A phenylalanine sits in a loop of this target, a HIT family protein from Actinomycetes, beside helices rich in charged side chains. That ring and its surroundings form the site for a 90-residue helical minibinder. Nobody has measured binding here: every structure and outcome below is computed.

Target sequence: MSLYCLENHRTEEQLLRMQDLERRGVCLFCPDGLDEHSGLEPVWRGGSWTIAPNDFPYQGTSLHLLLIPTEHVTDMADLSDEARTGFFDALLFAREKYGLDSYGIGVRNGRCERTGGTIRHLHVHLLVGDPATAAESPVRMRFSSAV

Starting binder sequence: GKLTIELDGEEVEFDEAEIRKRAKKIIKEMNVALTEVTMIRSIYLVLFGHLSEKQREKLVENPKLLKKLKKAAKKLAKKFGKDPKKFLKD

Folding the sequences together gives this model.
């Protein structure tokens, strides 16, 4: 089964990286890949979820976190009971750590042809806009393939 | 200028002007916020993409080598100016 949806790459360098990881069977968001290959710097791990700031935050955000289940699934419906419960533990941690009460949550759930995702491991985007730049740089998240 | 990095006993040379040019394009292609982090990450992607397939395999096999590439990207970001506006003006 493919680990990456190569068609939705945004740069040639990302494509090369995903191809290399695919050939080696390395998923960037499984625990080993995240620790050894992703370059992400987690701020929290709760047994079933990891939280890390996105290295490439969307335009217009003041904060862009990824909440990533340790389970390799592409569909939230396939999360274990522990992971479903653990999601809200992760969310509450993020709220406390960053003093948040207002944010958007986006998930590219399922097939990348419909969602525009690149990594075939579920990850939840927690997005906080910047009111100072909202007029010219609203936060946007596309849910469709680029091709 | 030129940047040279030693990866697993092999020297790899980069043209700093080409790195700067490509990193600016990556930021536009990715449509991401202009921050110190995205500058460093974009430079890192350029360095990674310059490597041959064989060199990139070494990075996947030995994550310590990734650290060298990340460190080089941070140094270049500092050299290109940490101010995102200056980075894009050229």
């Amino acid at each position: 089964m493919s680990l990456y949806c190569l068609e939705n790459h945004r740069t040639e360098e990302q494509l090369l990286r995903m191809q290399d990881l695919e050939r080696r069977g390395v998923c960037l968001f499984c625990p080993d890949g995240l620790d050894e290959h992703s370059g992400l710097e987690p701020v929290w791990r709760g047994g079933s979820w990891t939280i890390a700031p996105n290295d490439f935050p969307y335009q217009g955000t003041s904060l862009h976190l990824l909440l990533i289940p340790t389970e390799h699934v592409t569909d939230m419906a396939d999360l274990s009971d522990e992971a479903r419960t653990g999601f809200f533990d992760a969310l509450l941690f993020a709220r406390e750590k960053y003093g948040l009460d207002s944010y958007g949550i986006g998930v590219r759930n399922g097939r990348c042809e419909r969602t525009g995702g690149t990594i075939r491991h579920l990850h939840v985007h927690l997005l906080v806009g910047d009111p100072a730049t909202a007029a010219e740089s609203p936060v946007r998240m596309r849910f469709s393939s680029a091709v | 200028g030129k940047l040279t990095i030693e990866l697993d006993g092999e020297e790899v040379e980069f043209d700093e002007a080409e790195i700067r040019k490509r990193a600016k394009k990556i930021i536009k292609e990715m449509n991401v916020a202009l921050t110190e982090v995205t500058m460093i990450r974009s430079i890192y992607l350029v360095l990674f993409g310059h490597l041959s397939e064989k060199q990139r395999e070494k990075l996947v096999e030995n994550p310590k080598l990734l650290k060298k590439l990340k460190k080089a990207a941070k140094k270049l970001a500092k050299k290109f100016g940490k101010d995102p506006k200056k980075f894009l003006k050229d």

At the start, the binder's first helix lies against the target's Arg10, Thr11, Glu13, Gln14 and Phe56. The following loop and second helix meet the target's stretch from Asp55 to Gln59, while the third helix faces its Asp20, Arg23 and Arg24. Each mutant is made from the best design so far and compared with it.

## Positions 22 and 31

What happens with histidine in place of the binder's Arg22, in the first helix, and phenylalanine in place of its loop residue Asn31? Predicted affinity falls sharply, and the mutant has no reliable pose. Arg22 originally forms a salt bridge with the target's Glu13, and Asn31 makes a backbone-to-backbone hydrogen bond with the target's Gln59. Either could be disrupted, but this pair cannot tell us how much each replacement matters.

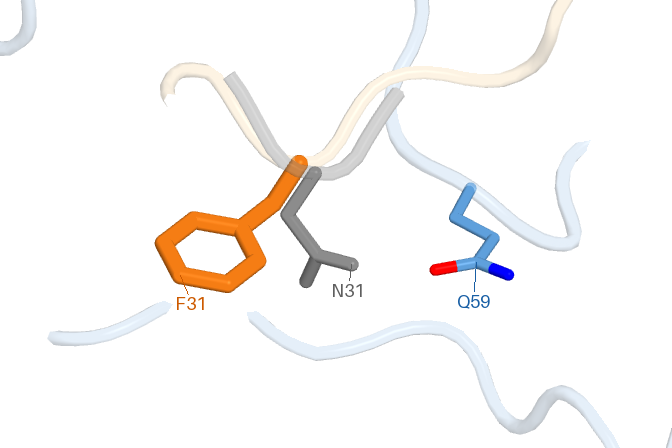
Phenylalanine (orange) in place of the binder's Asn31 (gray), with the target's Gln59 in blue. Each close-up shows one of several predicted models, with close polar atoms joined by dashes; the text counts only contacts that most of the models share.

## Tyrosine at 22

How does tyrosine in place of the binder's Arg22 fare alone? Computed binding goes down steeply, and no dependable pose emerges. Tyrosine is large and can donate a hydrogen bond, but it has no positive charge to pair with the target's Glu13, which is the likely problem.

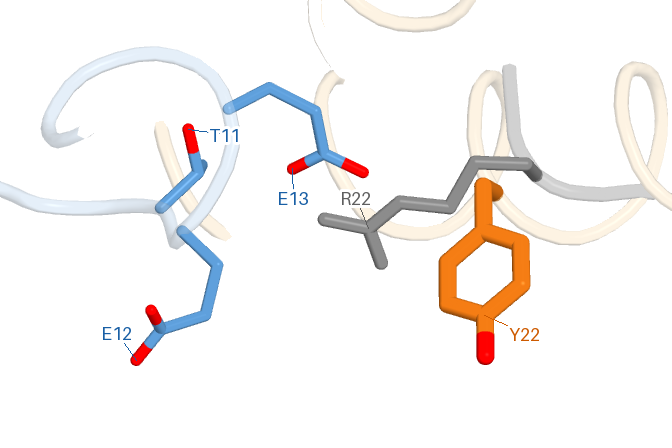
Tyrosine in place of the binder's Arg22, with the target's Thr11, Glu12 and Glu13.

## Serine at 22

And what of a small polar side chain, serine in place of the binder's Arg22? It is predicted to diminish binding greatly. Serine makes no lasting contact with the target, while the binder's Met30 leaves the target's Gln14 and its Leu45 leaves Glu13. Taken together, these mutants suggest that arginine's reach and charge help anchor the first helix, so Arg22 stays.

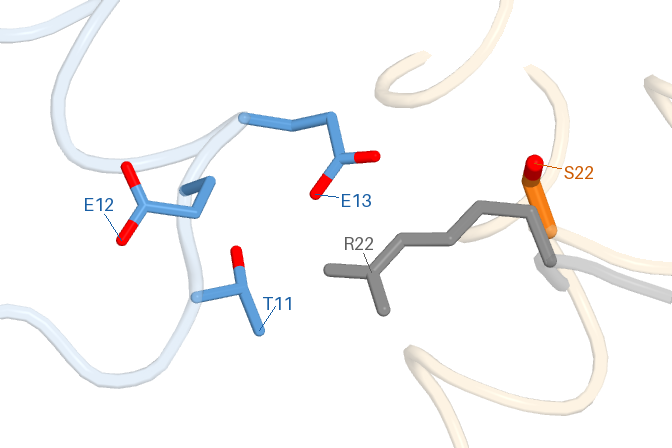
Serine in place of the binder's Arg22, with the target's Thr11, Glu12 and Glu13.

## Positions 30 and 60

What follows from phenylalanine in place of the binder's Met30, in the first helix, with glutamate in place of its Val60, in the third? Predicted affinity falls a long way. Like methionine, the ring rests against the target's Arg10, Thr11, Gln14 and Phe56. Glutamate keeps valine's contact with the target's Arg24 and adds a salt bridge to it.

Elsewhere, despite some new packing, the binder's Arg56 loses its salt bridge to the target's Asp20, and its Leu45 slips off the target's Phe56. Those losses may outweigh the gains, though neither replacement can be singled out.

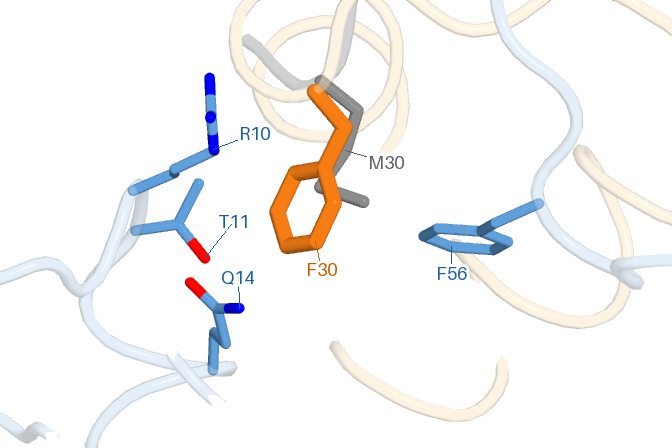
Phenylalanine in place of the binder's Met30, with the target's Arg10, Thr11, Gln14 and Phe56.

## Glycine at 29

Does glycine in place of Glu29, late in the binder's first helix, make a difference? Computed binding goes down heavily, and the pose becomes uncertain. Glu29 only grazes the target's Arg10 and Thr11, so direct contact explains little. Glycine may loosen the helix, or a negative charge near Arg10 may be missed.

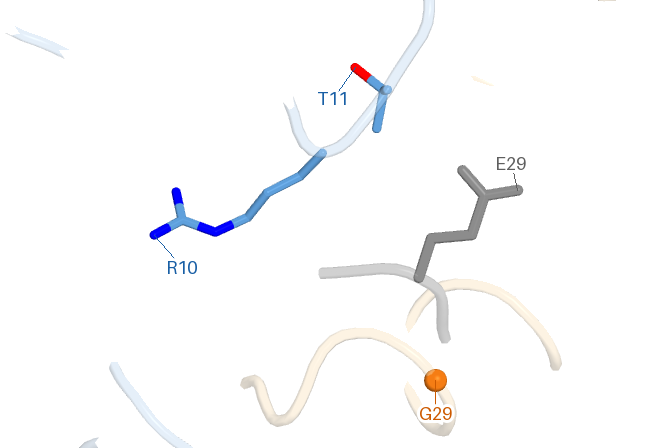
Glycine in place of the binder's Glu29, with the target's Arg10 and Thr11.

## Methionine at 45

What does methionine in place of Leu45 do in the binder's second helix? Predicted affinity holds about steady, and leucine stays. Leucine lies against the target's Glu13 and Phe56, and the longer, more flexible methionine also reaches Thr11 and Gln14. The binder's Phe48 picks up the target's Leu16, but its Met30 loses Gln14 and its Ala33 loses a backbone hydrogen bond to Pro57. Gains and losses appear to cancel.

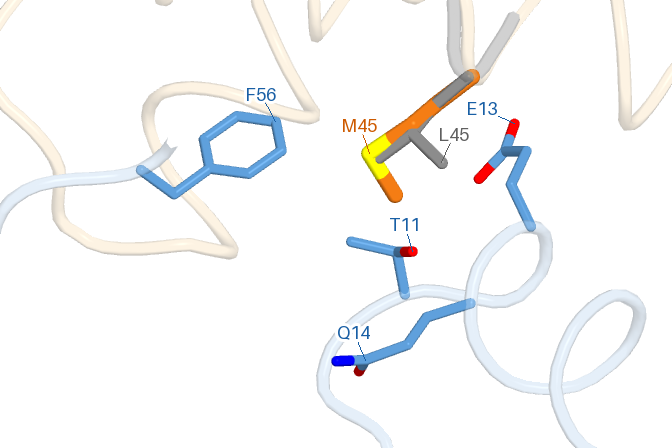
Methionine in place of the binder's Leu45, with the target's Thr11, Glu13, Gln14 and Phe56.

## Arginine at 61

What if a charge in the binder's third helix is reversed, with arginine in place of Glu61? The replacement is predicted to diminish binding severely, leaving no trustworthy pose. Glu61 rests against the target's Arg24 and forms a salt bridge with it. Arginine would set one positive charge against another, probably turning attraction into repulsion.

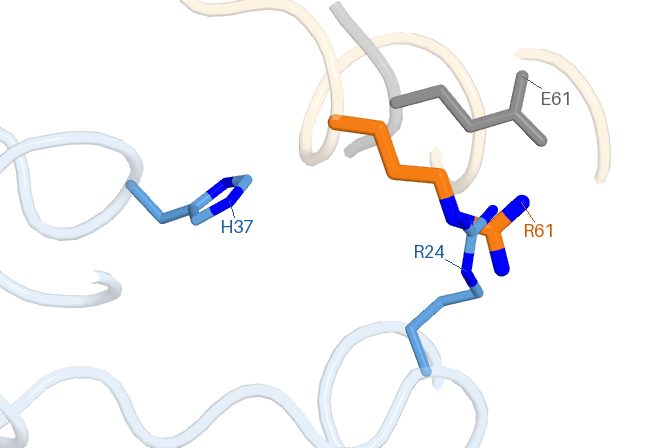
Arginine in place of the binder's Glu61, laid onto the earlier design's pose, with the target's Arg24 and His37.

## Valine at 53

How about valine in place of Glu53, earlier in the same binder helix? Computed binding barely moves, and the replacement is not kept. Glutamate's salt bridge to the target's Arg23 disappears, valine finds no stable partner, and the binder's Leu45 loses touch with the target's Glu13. Salt bridges exposed to water often contribute little, which may be the case here.

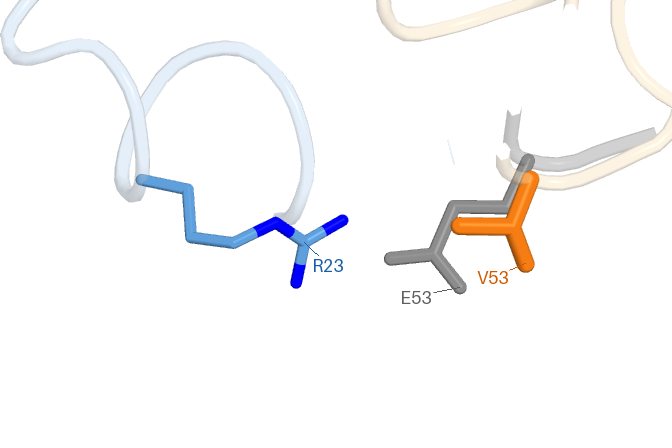
Valine in place of the binder's Glu53, with the target's Arg23.

## Asparagine at 29

What comes of asparagine in place of the binder's Glu29? Predicted affinity falls markedly, and the mutant finds no convincing pose. Glutamate's light touch on the target's Arg10 and Thr11 seems too slight to account for this. Like glycine, however, asparagine is uncharged and less suited to a helix than glutamate.

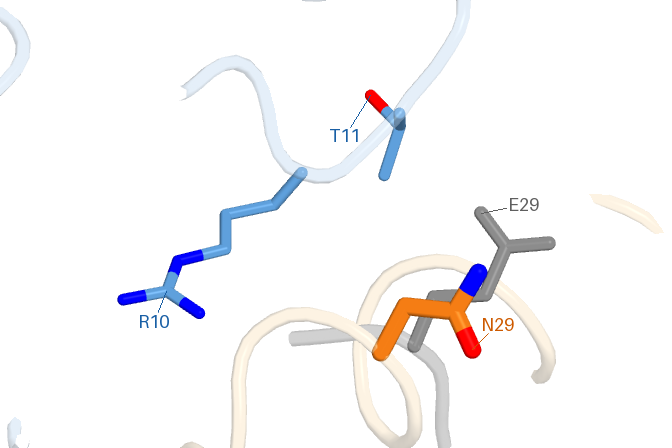
Asparagine in place of the binder's Glu29, with the target's Arg10 and Thr11.

## Isoleucine at 46

Does one extra carbon matter, with isoleucine in place of Val46 in the binder's second helix? Computed binding goes down by a wide margin. Both side chains merely brush the target's Glu13, so the local contact offers no explanation.

Farther off, the binder's Met30, Arg56 and Glu61 lose packing against the target's Gln14, Leu16 and Arg24, respectively. Its Arg41 gains a hydrogen bond to the backbone of the target's Ser38, and its Phe48 reaches Asp20. The added bulk may shift how the binder's helices sit together.

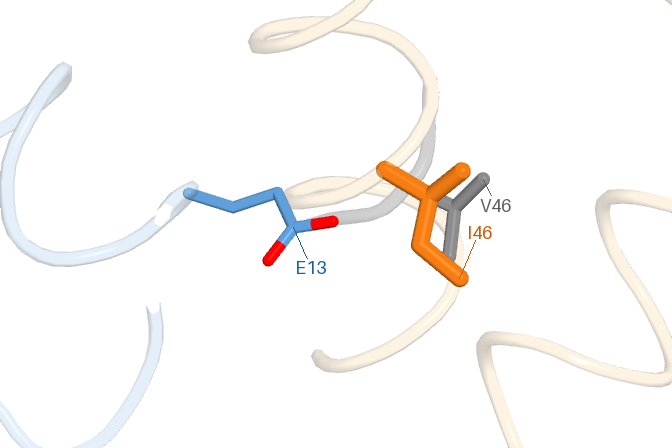
Isoleucine in place of the binder's Val46, with the target's Glu13.

## Arginine at 70

What does arginine in place of Lys70 bring to the binder's fourth helix? Predicted affinity rises, and this mutant becomes the best design so far. Lysine hardly reaches the target's Gly39, whereas arginine donates a hydrogen bond to the backbone of the target's His37. That bond plausibly outweighs the nearby positive charge of the target's Arg17 and the loss of contact between the binder's Met30 and the target's Gln14.

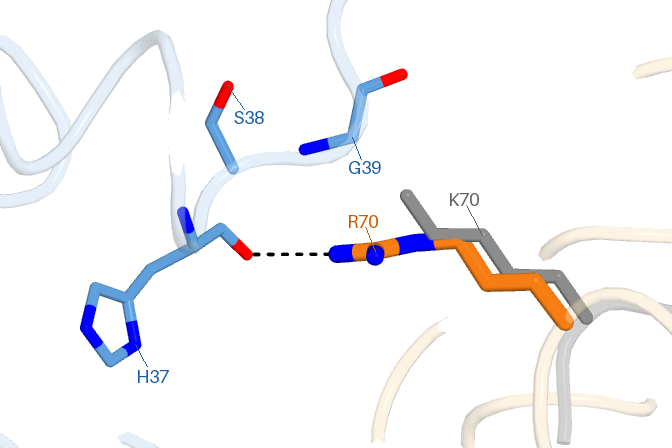
Arginine in place of the binder's Lys70, with the target's His37, Ser38 and Gly39.

## Glutamine at 33

With Arg70 carried forward, what is the effect of glutamine in place of the binder's loop residue Ala33? Computed binding is essentially unchanged, and alanine remains. Both residues make a backbone-to-backbone hydrogen bond with the target's Pro57. Glutamine trades alanine's packing on that proline for a hydrogen bond to the backbone of the target's Gly60, and the binder's Val60 gains contact with the target's Asp20. The shared backbone bond may matter more than either side chain.

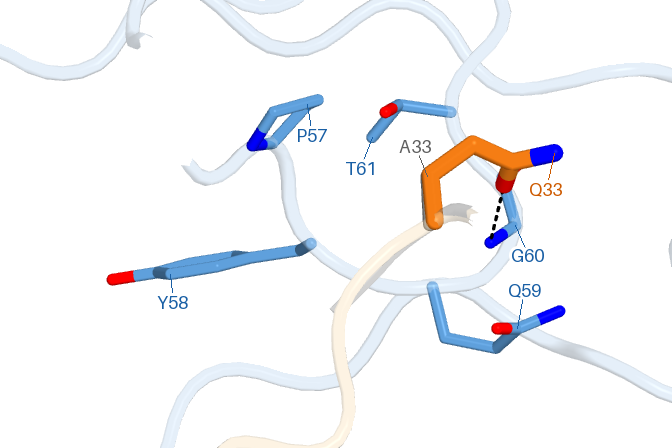
Glutamine in place of the binder's Ala33, with the target's loop from Pro57 to Thr61.

## Histidine at 29

How does the binder respond to histidine in place of Glu29? This is predicted to diminish binding drastically, and no reliable pose is found. Again, glutamate's faint contact with the target's Arg10 and Thr11 explains little. Glycine, asparagine and histidine all lack its negative charge and favor helices less, so either property could be what counts.

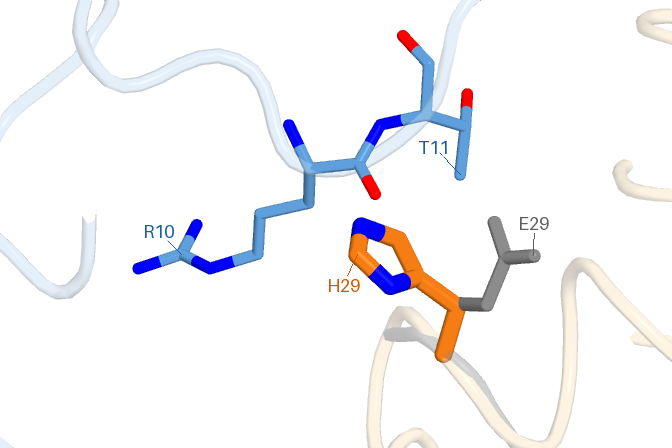
Histidine in place of the binder's Glu29, laid onto the earlier design's pose, with the target's Arg10 and Thr11.

## Asparagine at 45

What happens when a hydrophobic position turns polar, with asparagine in place of the binder's Leu45? Predicted affinity stays roughly level, and leucine is retained. Asparagine keeps the contact with the target's Glu13 but gives up Phe56, while the binder's Ile26 comes away from the target's Thr11. Since methionine also makes little difference, this position seems to tolerate varied size and polarity.

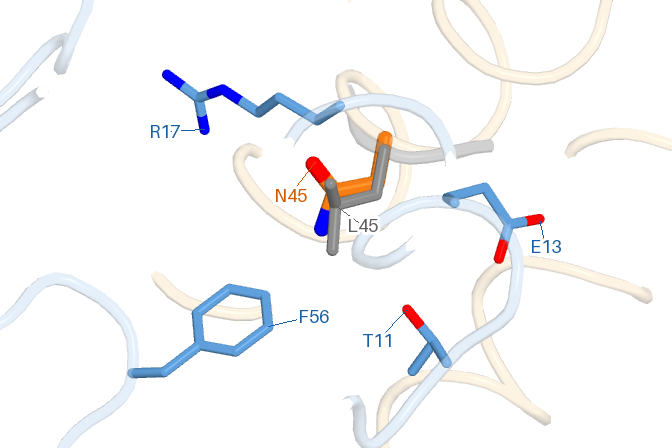
Asparagine in place of the binder's Leu45, with the target's Thr11, Glu13, Arg17 and Phe56.

## Alanine at 32

What does alanine in place of Val32 do in the binder's loop? Computed binding goes up, and the replacement joins Arg70 in the best design so far. Alanine rests on the target's Phe56 just as valine does, and the binder's Glu29 now settles against the target's Thr11. A methyl group seems to be enough for the ring, and the smaller side chain may let the end of the first helix sit closer.

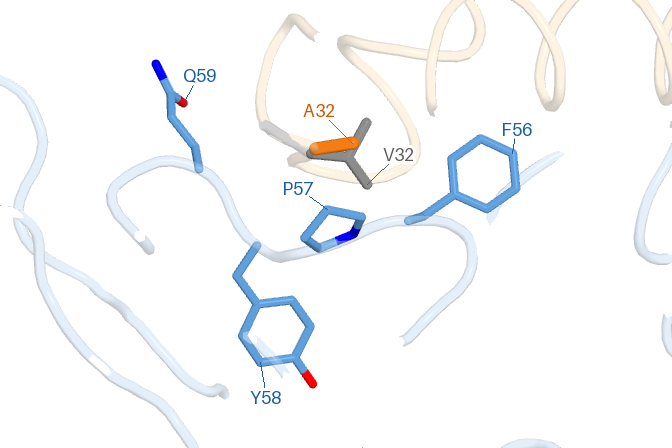
Alanine in place of the binder's Val32, with the target's Phe56, Pro57, Tyr58 and Gln59.

## Leucine at 60

How does leucine in place of Val60 suit the binder's third helix? Predicted affinity is much the same, so valine stays. In the best design so far, valine touches the target's Leu21 and Arg24, whereas leucine touches Asp20 and Arg24. The binder's Glu61 and Pro63 lose packing against the target's Arg24 and Glu36, respectively, and its Arg56 comes near the like-charged Arg23 of the target. The larger side chain seems to rearrange this patch without benefit.

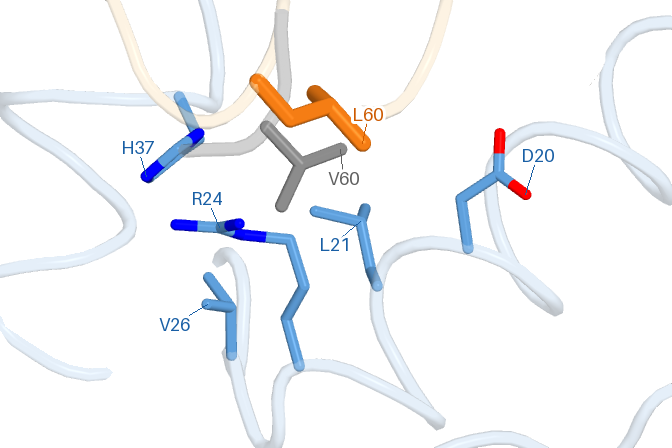
Leucine in place of the binder's Val60, with the target's Asp20, Leu21, Arg24, Val26 and His37.

## Positions 26 and 44

What results from valine in place of Ile26, in the binder's first helix, together with aspartate in place of Tyr44, in its second? The pair is predicted to boost binding, and both replacements are kept. Valine retains isoleucine's contact with the target's Thr11 but no longer reaches Glu13. Neither tyrosine nor aspartate at 44 touches the target consistently.

The binder's Leu45 also leaves the target's Phe56, and its Glu61 loses the salt bridge to the target's Arg24. These contacts do not explain the gain, and neither replacement can be credited alone.

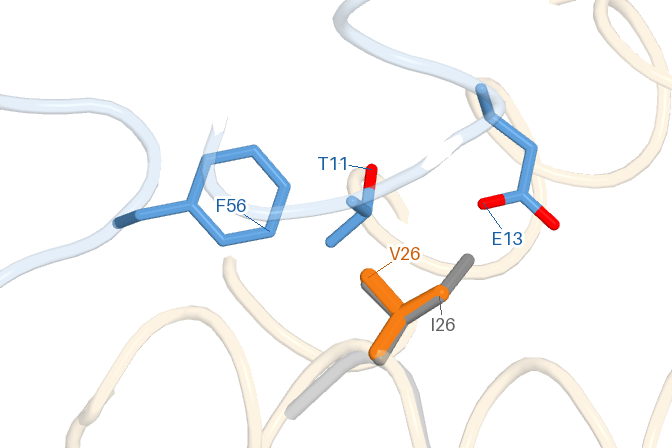
Valine in place of the binder's Ile26, with the target's Thr11, Glu13 and Phe56.

## What this target asks of a binder

The best design overall carries Val26, Ala32, Asp44 and Arg70. Its predicted affinity is far above that of the starting design, and its interface is modelled with confidence.

Final binder sequence: GKLTIELDGEEVEFDEAEIRKRAKKVIKEMNAALTEVTMIRSIDLVLFGHLSEKQREKLVENPKLLKKLRKAAKKLAKKFGKDPKKFLKD

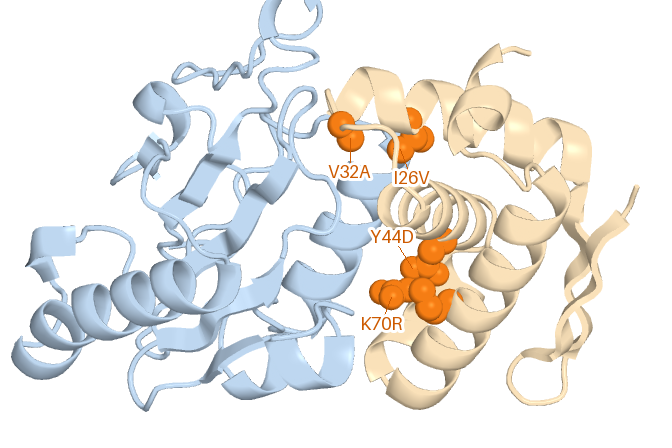
The whole final complex, with the target in pale blue, the binder in pale orange and the side chains that differ from the start as orange spheres.

Around the target's Phe56, the predictions favor a small side chain at binder position 32, with Met30 and Arg41 also against the ring. The binder's Asn31 and Ala33 hold the target's Gln59 and Pro57 through backbone hydrogen bonds. Along the target's helices, the predictions favor arginine at binder position 22 for Glu13, and glutamate at 29 and 61, near Thr11 and Arg24. Salt bridges from the binder's Arg41 to the target's Asp55, and from its Arg56 to Asp20, persist in the final model, though neither is tested directly.

Arginine is also favored at binder position 70, although its hydrogen bond to the target's His37 is not among the final contacts. Val26 and Asp44 are supported only as a pair. Binder positions 33, 45 and 53 tolerate the replacements tried, and position 60 accepts leucine as well as valine.

The predictions argue against giving up the binder's Arg22 or Glu29, placing a positive charge at 61 opposite the target's Arg24, enlarging Val46 to isoleucine, or combining phenylalanine at 30 with glutamate at 60.